Substitutions in a nanobody against archaeal ribosomal protein eL20

The surface to be covered on eL20, a protein of the archaeal large ribosomal subunit, is made mostly of beta strands and a neighboring helix. It mixes aliphatic and aromatic side chains with polar and charged ones. The binder is a nanobody with three variable loops, CDR1, CDR2 and CDR3.

Target sequence: MAKIFRITGIMSKKGKDPLYFRKEYKALKPEDALEILYSEFGGRYKVKRSRIKILNIEEIKPEDVTDPVLKKLVTA

Starting nanobody: EVQLLESGGGEVQPGGSLRLSCAASGSTIEYHQMSWYRQAPGKQREWVSTIIFQGDTDYAESVKGRFTISRDNAKNTLYLQMSSLRAEDTAVYYCARYSSSGSYSTLEPKYWGQGTLVTVKP

Backbone model:
């Protein structure tokens, strides 16, 4: 059964200040959510895994989702 | 509900060692930032050490080289190995777990243990 994971962490790009991020993903396991995050950050932000620090991965309820797109998908 | 229970505190001579434990229940600690804090009598609670999901650790300057944070995910338990203890290390030590609901500018633990007393006799 798919779950919703909120991942918080810090990413850095060469020559820039570190940025905190909060991302929410639908996945079966925390590890799957992490792979989605790494793929997105690598593709969108060109950020290597070594520049990403993962602080928390927490399962959340659909009503606690804050990402507007994901919220529409997990609520009727 | 998340519950944290510290143990391992006691009296020790200067230069001695202790290992503190923090048994967690109600949620796994593997995927969360975990920290130790301490509070000496009459002082503010201060940060001691942190471990994150990927295993990276960080320490307050005053304890670097003497304290080691670790965890055992199978036992859902956080540890603080303290060595070369000094009188200024006397404090109540608290285990703390963070949540994904905090902001980066004011990251603070959501769950706290009741603390375990460490006394380093002069």
């Amino acid at each position: 059964m798919a779950k919703i994971f909120r991942i918080t962490g810090i990413m850095s790009k060469k020559g820039k200040d570190p940025l905190y991020f909060r991302k929410e993903y639908k996945a079966l396991k925390p590890e799957d959510a992490l792979e989605i995050l790494y793929s997105e950050f690598g593709g969108r932000y060109k950020v290597k895994r070594s520049r990403i620090k993962i602080l928390n991965i927490e399962e959340i309820k659909p009503e606690d989702v804050t990402d507007p797109v994901l919220k529409k998908l997990v609520t009727a | 509900e998340v519950q944290l229970l510290e143990s391992g505190g006691g009296e020790v001579q200067p230069g001695g060692s202790l290992r503190l434990s923090c048994a967690a229940s109600g949620s796994t600690i593997e995927y969360h930032q975990m920290s130790w804090y301490r509070q000496a009598p009459g002082k503010q609670r201060e940060w001691v050490s942190t471990i994150i999901f990927q295993g990276d650790t960080d320490y307050a300057e005053s304890v670097k080289g003497r304290f080691t944070i670790s965890r055992d995910n199978a036992k859902n338990t956080l540890y603080l190995q303290m060595s070369s203890l000094r009188a200024e290390d006397t404090a109540v030590y608290y285990c703390a777990r963070y949540s994904s609901s905090g902001s980066y500018s004011t990251l603070e633990p959501k769950y706290w243990g009741q603390g375990t007393l460490v006394t380093v006799k002069p």

Every structure here, and every gain or loss in binding, is a computational estimate rather than a measurement. Residues are numbered sequentially along each chain, not by an antibody scheme. Each mutant is made from the incumbent, the best design so far, and compared with it. The first incumbent is the starting nanobody, which has no reliable predicted position on the target.

1. Would you keep or drop H32N/I52T? Drop it; predicted binding suffers. A CDR1 histidine becomes a small amide, and a CDR2 isoleucine becomes a shorter, polar threonine. Neither design docks reliably, so contacts cannot say which substitution matters.

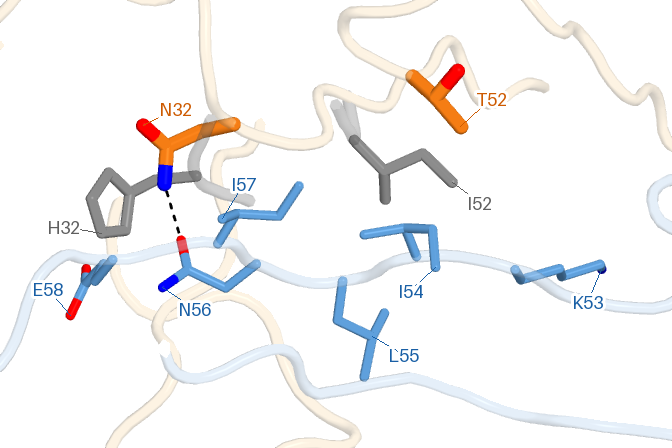
H32N/I52T, with old side chains in gray, new ones in orange, and target residues Lys53 through Glu58 in blue. Here and below, any dashes link polar atoms that lie close in one sampled model; the text counts only contacts that most of the models share.

2. What verdict describes the predicted effect of Y31P on binding? Decline. Proline removes an aromatic ring and a backbone hydrogen-bond donor from CDR1 and restricts the loop's shape. Any of these might count, but there is no dependable complex to inspect.

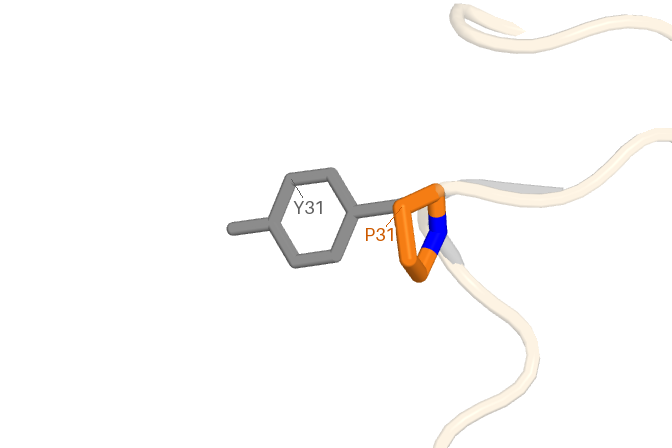
Y31P, with the old binder laid onto the new pose and no target residue close enough to draw.

3. Will Q33H/D56Q let the binder engage the target more strongly? No, less strongly, by prediction. CDR1 trades an amide for an imidazole ring while CDR2 loses a negative charge. The binder's position stays uncertain, and the two effects cannot be separated.

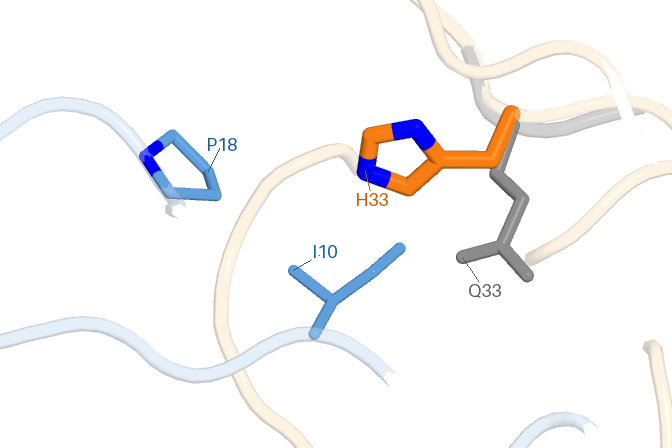
Q33H near target Ile10 and Pro18, with the old binder laid onto the new pose.

4. Is Y31H one to keep or drop? Drop it; computed binding weakens. Histidine preserves a ring at this CDR1 position, though a smaller, more polar one. No trustworthy contacts explain the result.

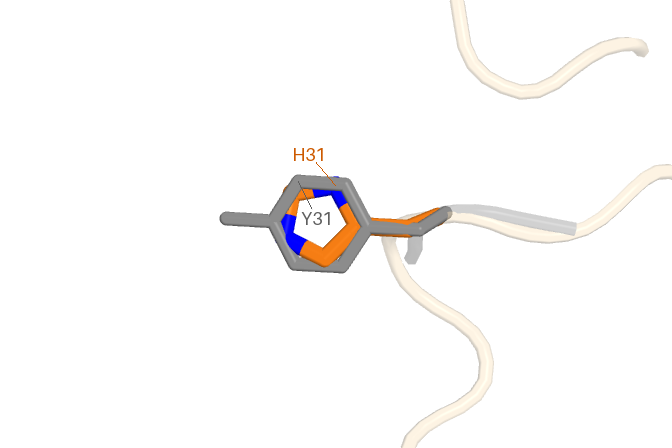
Y31H, with the old binder overlaid on the new pose and no target residue within drawing range.

5. What does D56N do to predicted binding? Weakens. This CDR2 side chain keeps roughly its shape and loses its charge. Both mutants that neutralize binder Asp56 fare worse, hinting that the charge is useful, though neither reveals a partner for it.

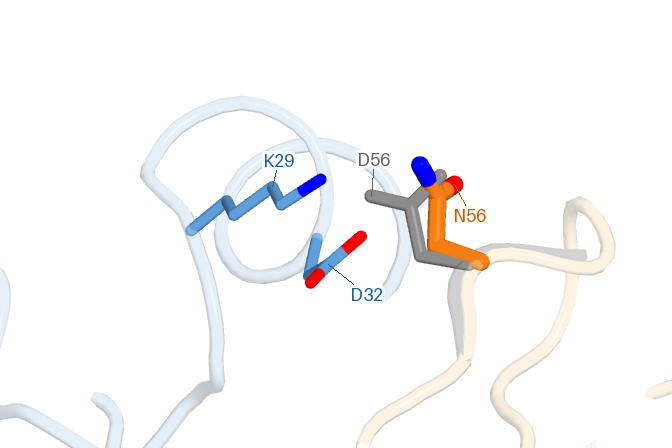
D56N near target Lys29 and Asp32, with the old binder laid onto the new pose.

6. Does S99R/Y104V give the binder a firmer hold? No, a weaker one is expected. CDR3 gains a long, positive side chain and swaps an aromatic ring for a small branched group. Without a settled pose, the cause remains open.

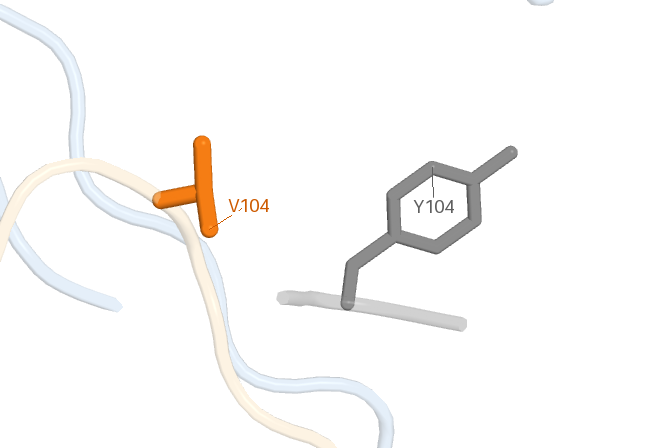
Y104V, with the old binder overlaid on the new pose and no target residue near enough to show.

7. Would you carry F53W forward or drop it? Drop it; modelled binding suffers. Tryptophan keeps this CDR2 position aromatic but enlarges it. The bulk may be unwelcome, although no reliable structure demonstrates a clash.

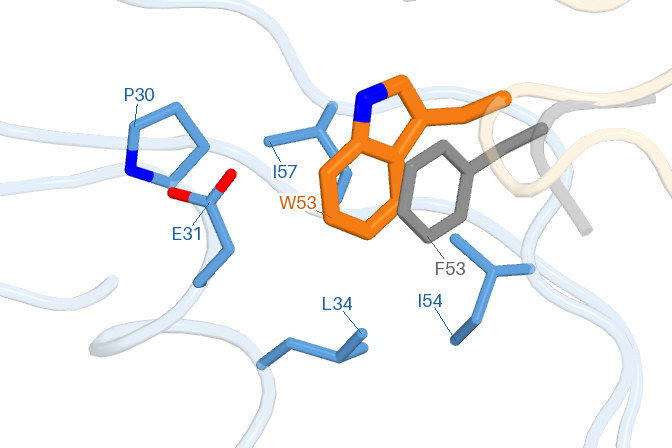
F53W with target Pro30, Glu31, Leu34, Ile54 and Ile57.

8. Which word sums up the computed effect of Y31L on binding? Decline. Leucine offers CDR1 a hydrophobic side chain without tyrosine's flat ring or hydroxyl. The pose remains unresolved, but hydrophobicity alone seems a poor replacement.

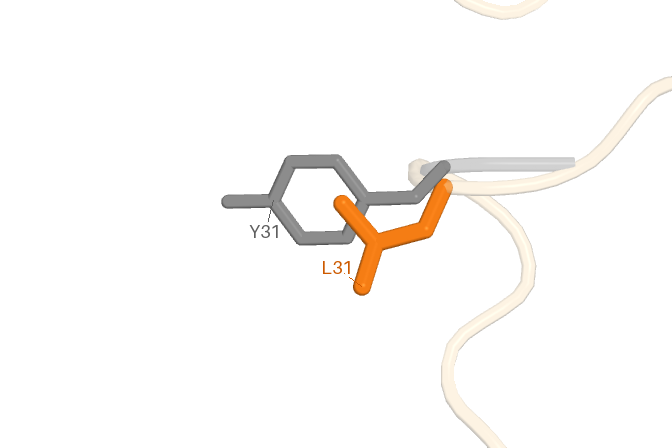
Y31L, with the old binder laid onto the new pose and no target residue close enough to draw.

9. Will Y98W make the binder engage more strongly? No, less strongly in the prediction. A CDR3 phenol becomes a larger indole with different hydrogen-bonding geometry. The placement is too uncertain to supply a reason.

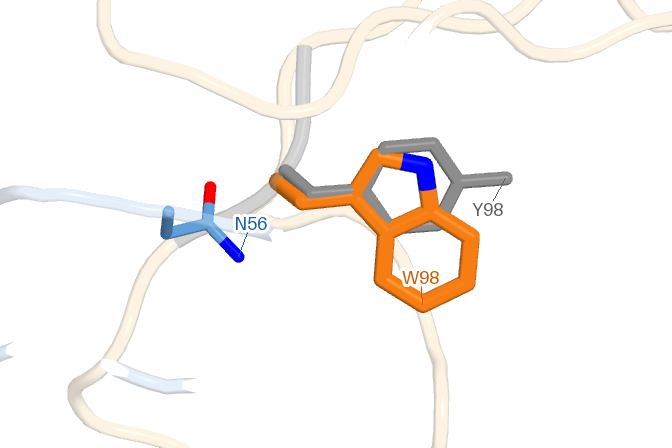
Y98W with target Asn56.

10. Should Y104F stay or go? It goes; predicted binding suffers. Only a hydroxyl is removed from CDR3. Valine in the sixth mutant also lacks it, so that group may help, though no contact confirms this.

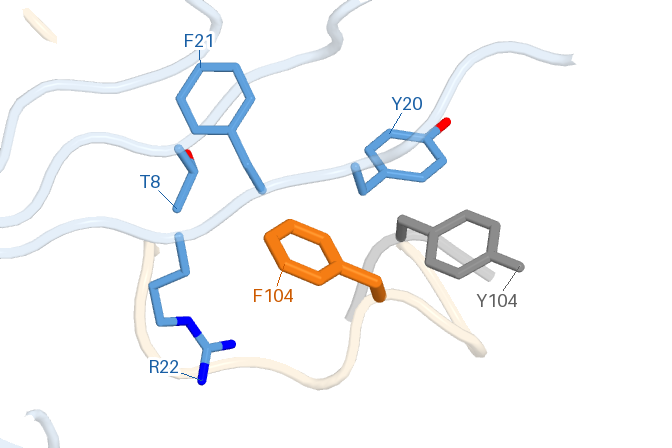
Y104F with target Thr8, Tyr20, Phe21 and Arg22.

11. What is the forecast for binding with Q54V? Decline, as computed. A flexible CDR2 amide that can donate and accept hydrogen bonds becomes a short side chain that can do neither. Again, neither design docks clearly enough to show what is lost.

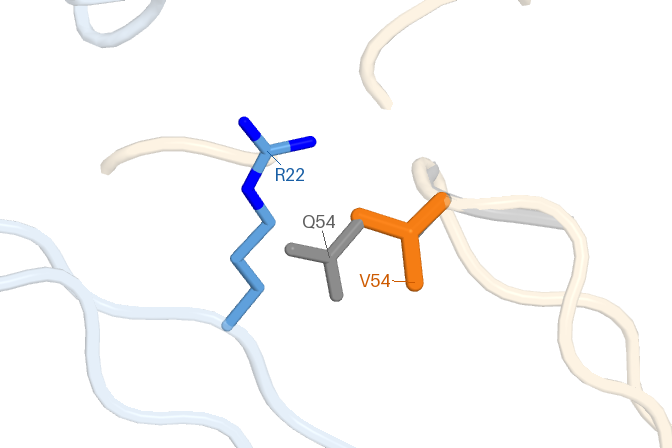
Q54V near target Arg22, with the old binder laid onto the new pose.

12. Can Y31M strengthen the binder's hold? No, it is predicted to weaken it. Flexible methionine joins proline, histidine and leucine in falling short of binder Tyr31. This suggests a preference for tyrosine, without a firm pose to explain it. The starting design remains the incumbent.

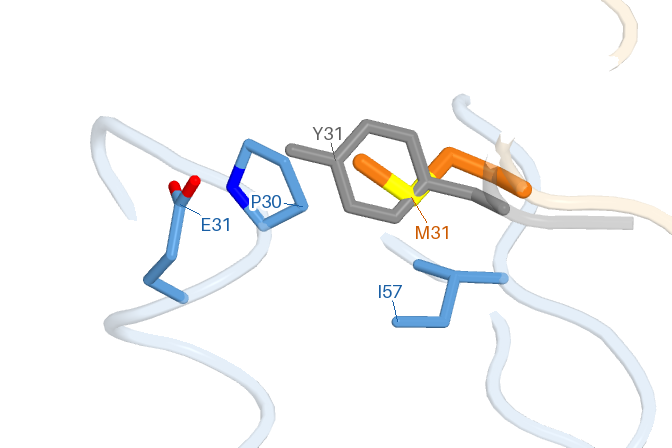
Y31M with target Pro30, Glu31 and Ile57.

13. Would you keep or drop E30R/H32N? Keep it; predicted binding improves greatly, and this mutant becomes the incumbent. The previously unplaced binder now has a defined pose. In CDR1, its Asn32 hydrogen-bonds to target Asn56 and to the backbone of target Ile57, a natural role for a short amide beside a strand. Binder Arg30 only grazes target Glu31, but replacing a negative charge near that glutamate may relieve repulsion. Neither substitution is tested alone, and H32N fares worse when paired with I52T in the first mutant, so the credit belongs to the pair.

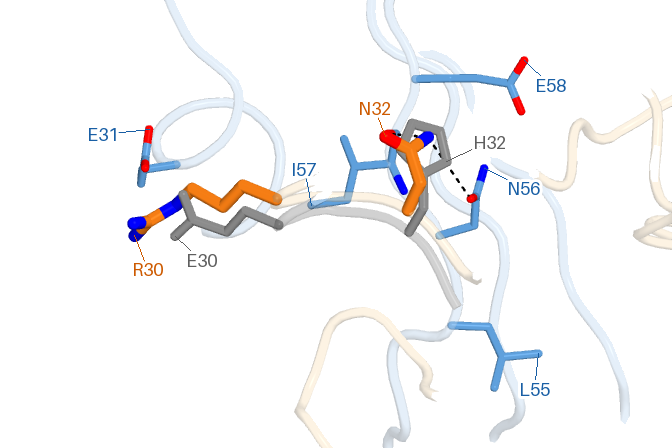
E30R/H32N with target Glu31, Leu55, Asn56, Ile57 and Glu58.

14. What verdict fits the predicted effect of I52T/Q54S on binding? Decline, and a steep one. In the incumbent's CDR2, Ile52 rests against target Lys53 and Leu55. Binder Gln54 hydrogen-bonds to target Tyr38 and to the backbone of target Ile54, and also packs against that isoleucine. The mutant loses its reliable pose. Threonine offers less hydrophobic surface and serine has less reach, so either or both could be responsible.

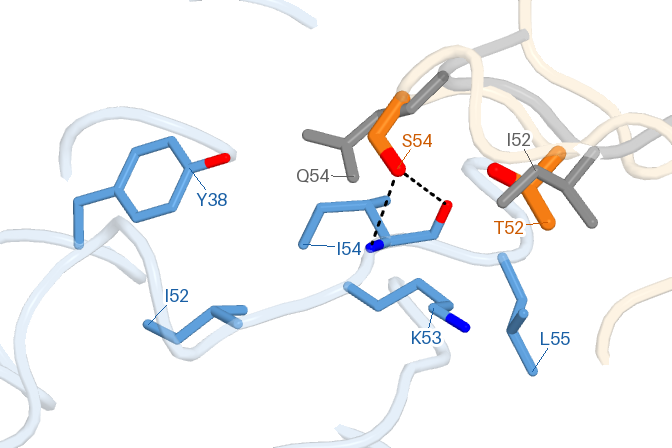
I52T/Q54S with target Tyr38, Ile52, Lys53, Ile54 and Leu55.

15. Will Q54K/S105Y let the binder engage more strongly? No, far less strongly, by prediction. Binder Lys54 keeps none of glutamine's contacts with target Tyr38 and Ile54. In CDR3, Ser105 brushes target Thr8, Tyr20, Phe21 and Arg22, whereas the larger Tyr105 finds no consistent partner. A salt bridge between binder Asp56 and target Lys53 also disappears. Lysine's charged tip cannot accept a hydrogen bond and may be repelled by target Lys53, while tyrosine may not fit. Their shares of the loss are unknown.

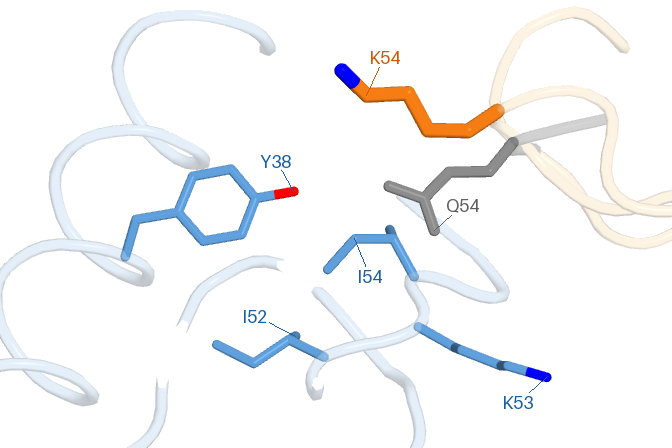
Q54K with target Tyr38, Ile52, Lys53 and Ile54.

16. Is S100R one to keep or drop? Drop it; computed binding suffers badly. In the incumbent's CDR3, Ser100 hydrogen-bonds through its backbone to target Arg6 and Glu58, and through its hydroxyl to that glutamate. With arginine, the binder can no longer be placed reliably. Target Glu58 might look like an inviting partner, but target Arg6 and Arg22 share this surface, so a bulky cation plausibly meets repulsion or crowding.

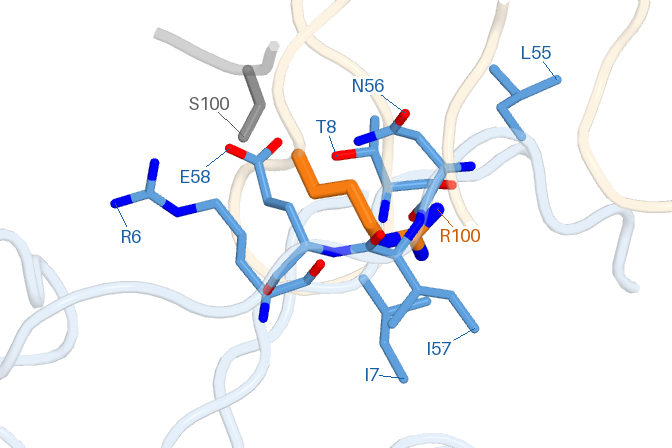
S100R laid onto the earlier design's pose, with target residues including Arg6, Thr8, Asn56 and Glu58.

17. What is the expected effect of Y31K on binding? Decline, by a wide margin. Binder Tyr31 lies against target Pro30, Glu31 and Ile57, hydrogen-bonds to that glutamate, and pairs backbone to backbone with that isoleucine. The lysine mutant has no dependable pose. Although lysine could in principle pair with the glutamate, it probably cannot replace the ring's broad packing surface. A ring tipped with a hydroxyl would also explain why tyrosine outranks the other four replacements.

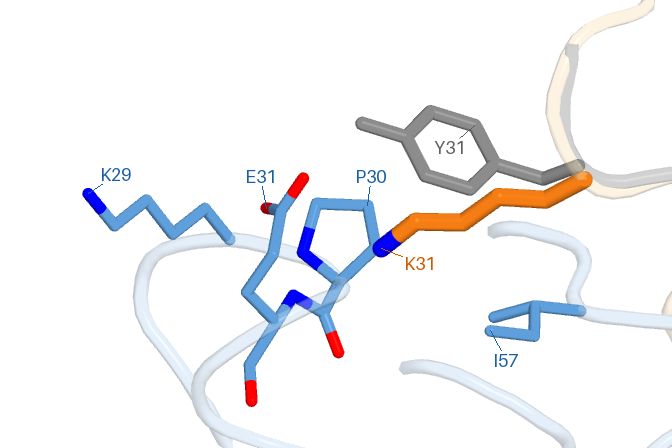
Y31K laid onto the earlier design's pose, with target Lys29, Pro30, Glu31 and Ile57.

18. Will S100D let the binder engage the target more strongly? Yes, more strongly in the prediction, and this mutant becomes the incumbent. Binder Asp100 retains the backbone hydrogen bonds to target Arg6 and Glu58 but gives up serine's side-chain bond to the latter. In exchange, it forms a salt bridge with target Arg22, hydrogen-bonds to target Tyr20, and nestles against target Arg6, Thr8 and Arg22. A short carboxylate appears to suit this arginine-bearing patch, which also fits the opposite outcome of S100R.

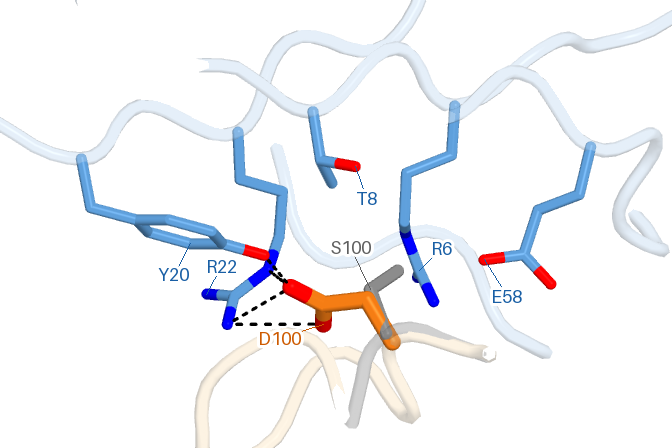
S100D with target Arg6, Thr8, Tyr20, Arg22 and Glu58.

19. Would you keep F53L or drop it? Drop it; predicted binding falls sharply. Binder Phe53 sits against target Leu34, Ile54 and Ile57, a hydrophobic patch between helix and strand, while its backbone hydrogen-bonds to that of target Leu55. With leucine, the pose becomes uncertain. The smaller, branched side chain may fill the patch poorly. Since tryptophan also fares worse, albeit in the starting design, size and shape seem to matter as well as hydrophobicity.

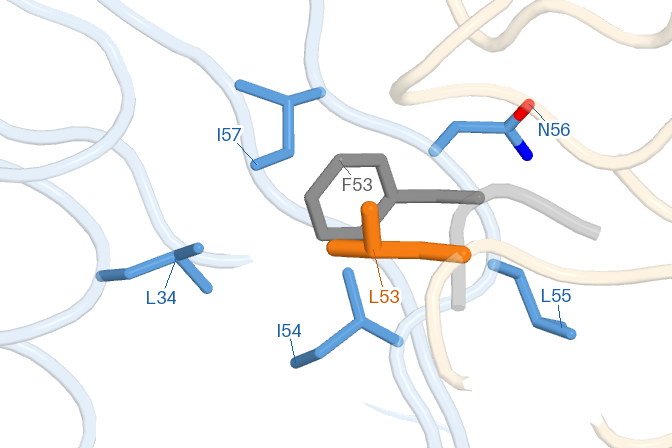
F53L with target Leu34, Ile54, Leu55, Asn56 and Ile57.

The best design overall carries E30R/H32N/S100D. Its predicted binding is far better than that of the start, and its modelled interface is moderately confident.

Final sequence: EVQLLESGGGEVQPGGSLRLSCAASGSTIRYNQMSWYRQAPGKQREWVSTIIFQGDTDYAESVKGRFTISRDNAKNTLYLQMSSLRAEDTAVYYCARYSDSGSYSTLEPKYWGQGTLVTVKP

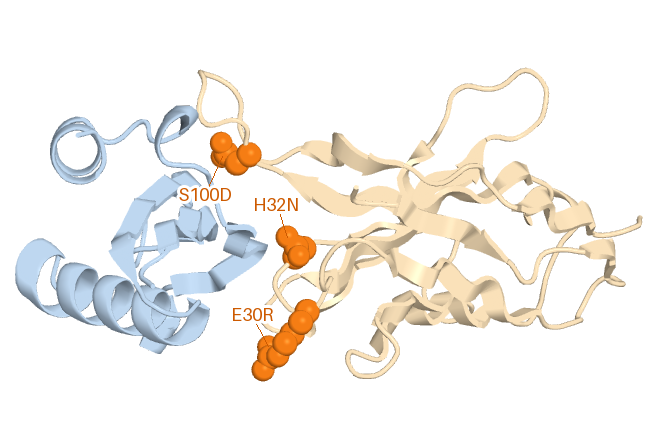
The whole final complex, with the target in pale blue, the binder in pale orange, and the E30R/H32N/S100D side chains as orange spheres.

What does this target want from a binder? The predictions favor hydrogen bonds along the target strand from Ile54 to Glu58, with hydrophobic packing beside them. The backbones of binder Tyr31, Gln33 and Phe53 pair with that strand, and the amides of binder Asn32 and Gln54 reach its backbone too. For packing, the favored binder residues are tyrosine at 31, phenylalanine at 53 and, on the evidence of double mutants only, isoleucine at 52. Binder Arg30 and Asn32 are favored as a pair.

On the target's Arg6, Tyr20 and Arg22 patch, the predictions favor a short acidic side chain at binder position 100. Other CDR3 residues support it in the model. Binder Ser99 hydrogen-bonds to target Glu58, the backbones of binder Ser103 and Ser105 bond to target Arg22, and binder Thr106 and Leu107 lie against target Tyr20.

The predictions disfavor arginine at binder position 100, replacing the rings at 31 and 53 even with similar side chains, and giving up the amide at 54. With less structural explanation, they also favor leaving binder Asp56, Tyr98 and Tyr104 as they are.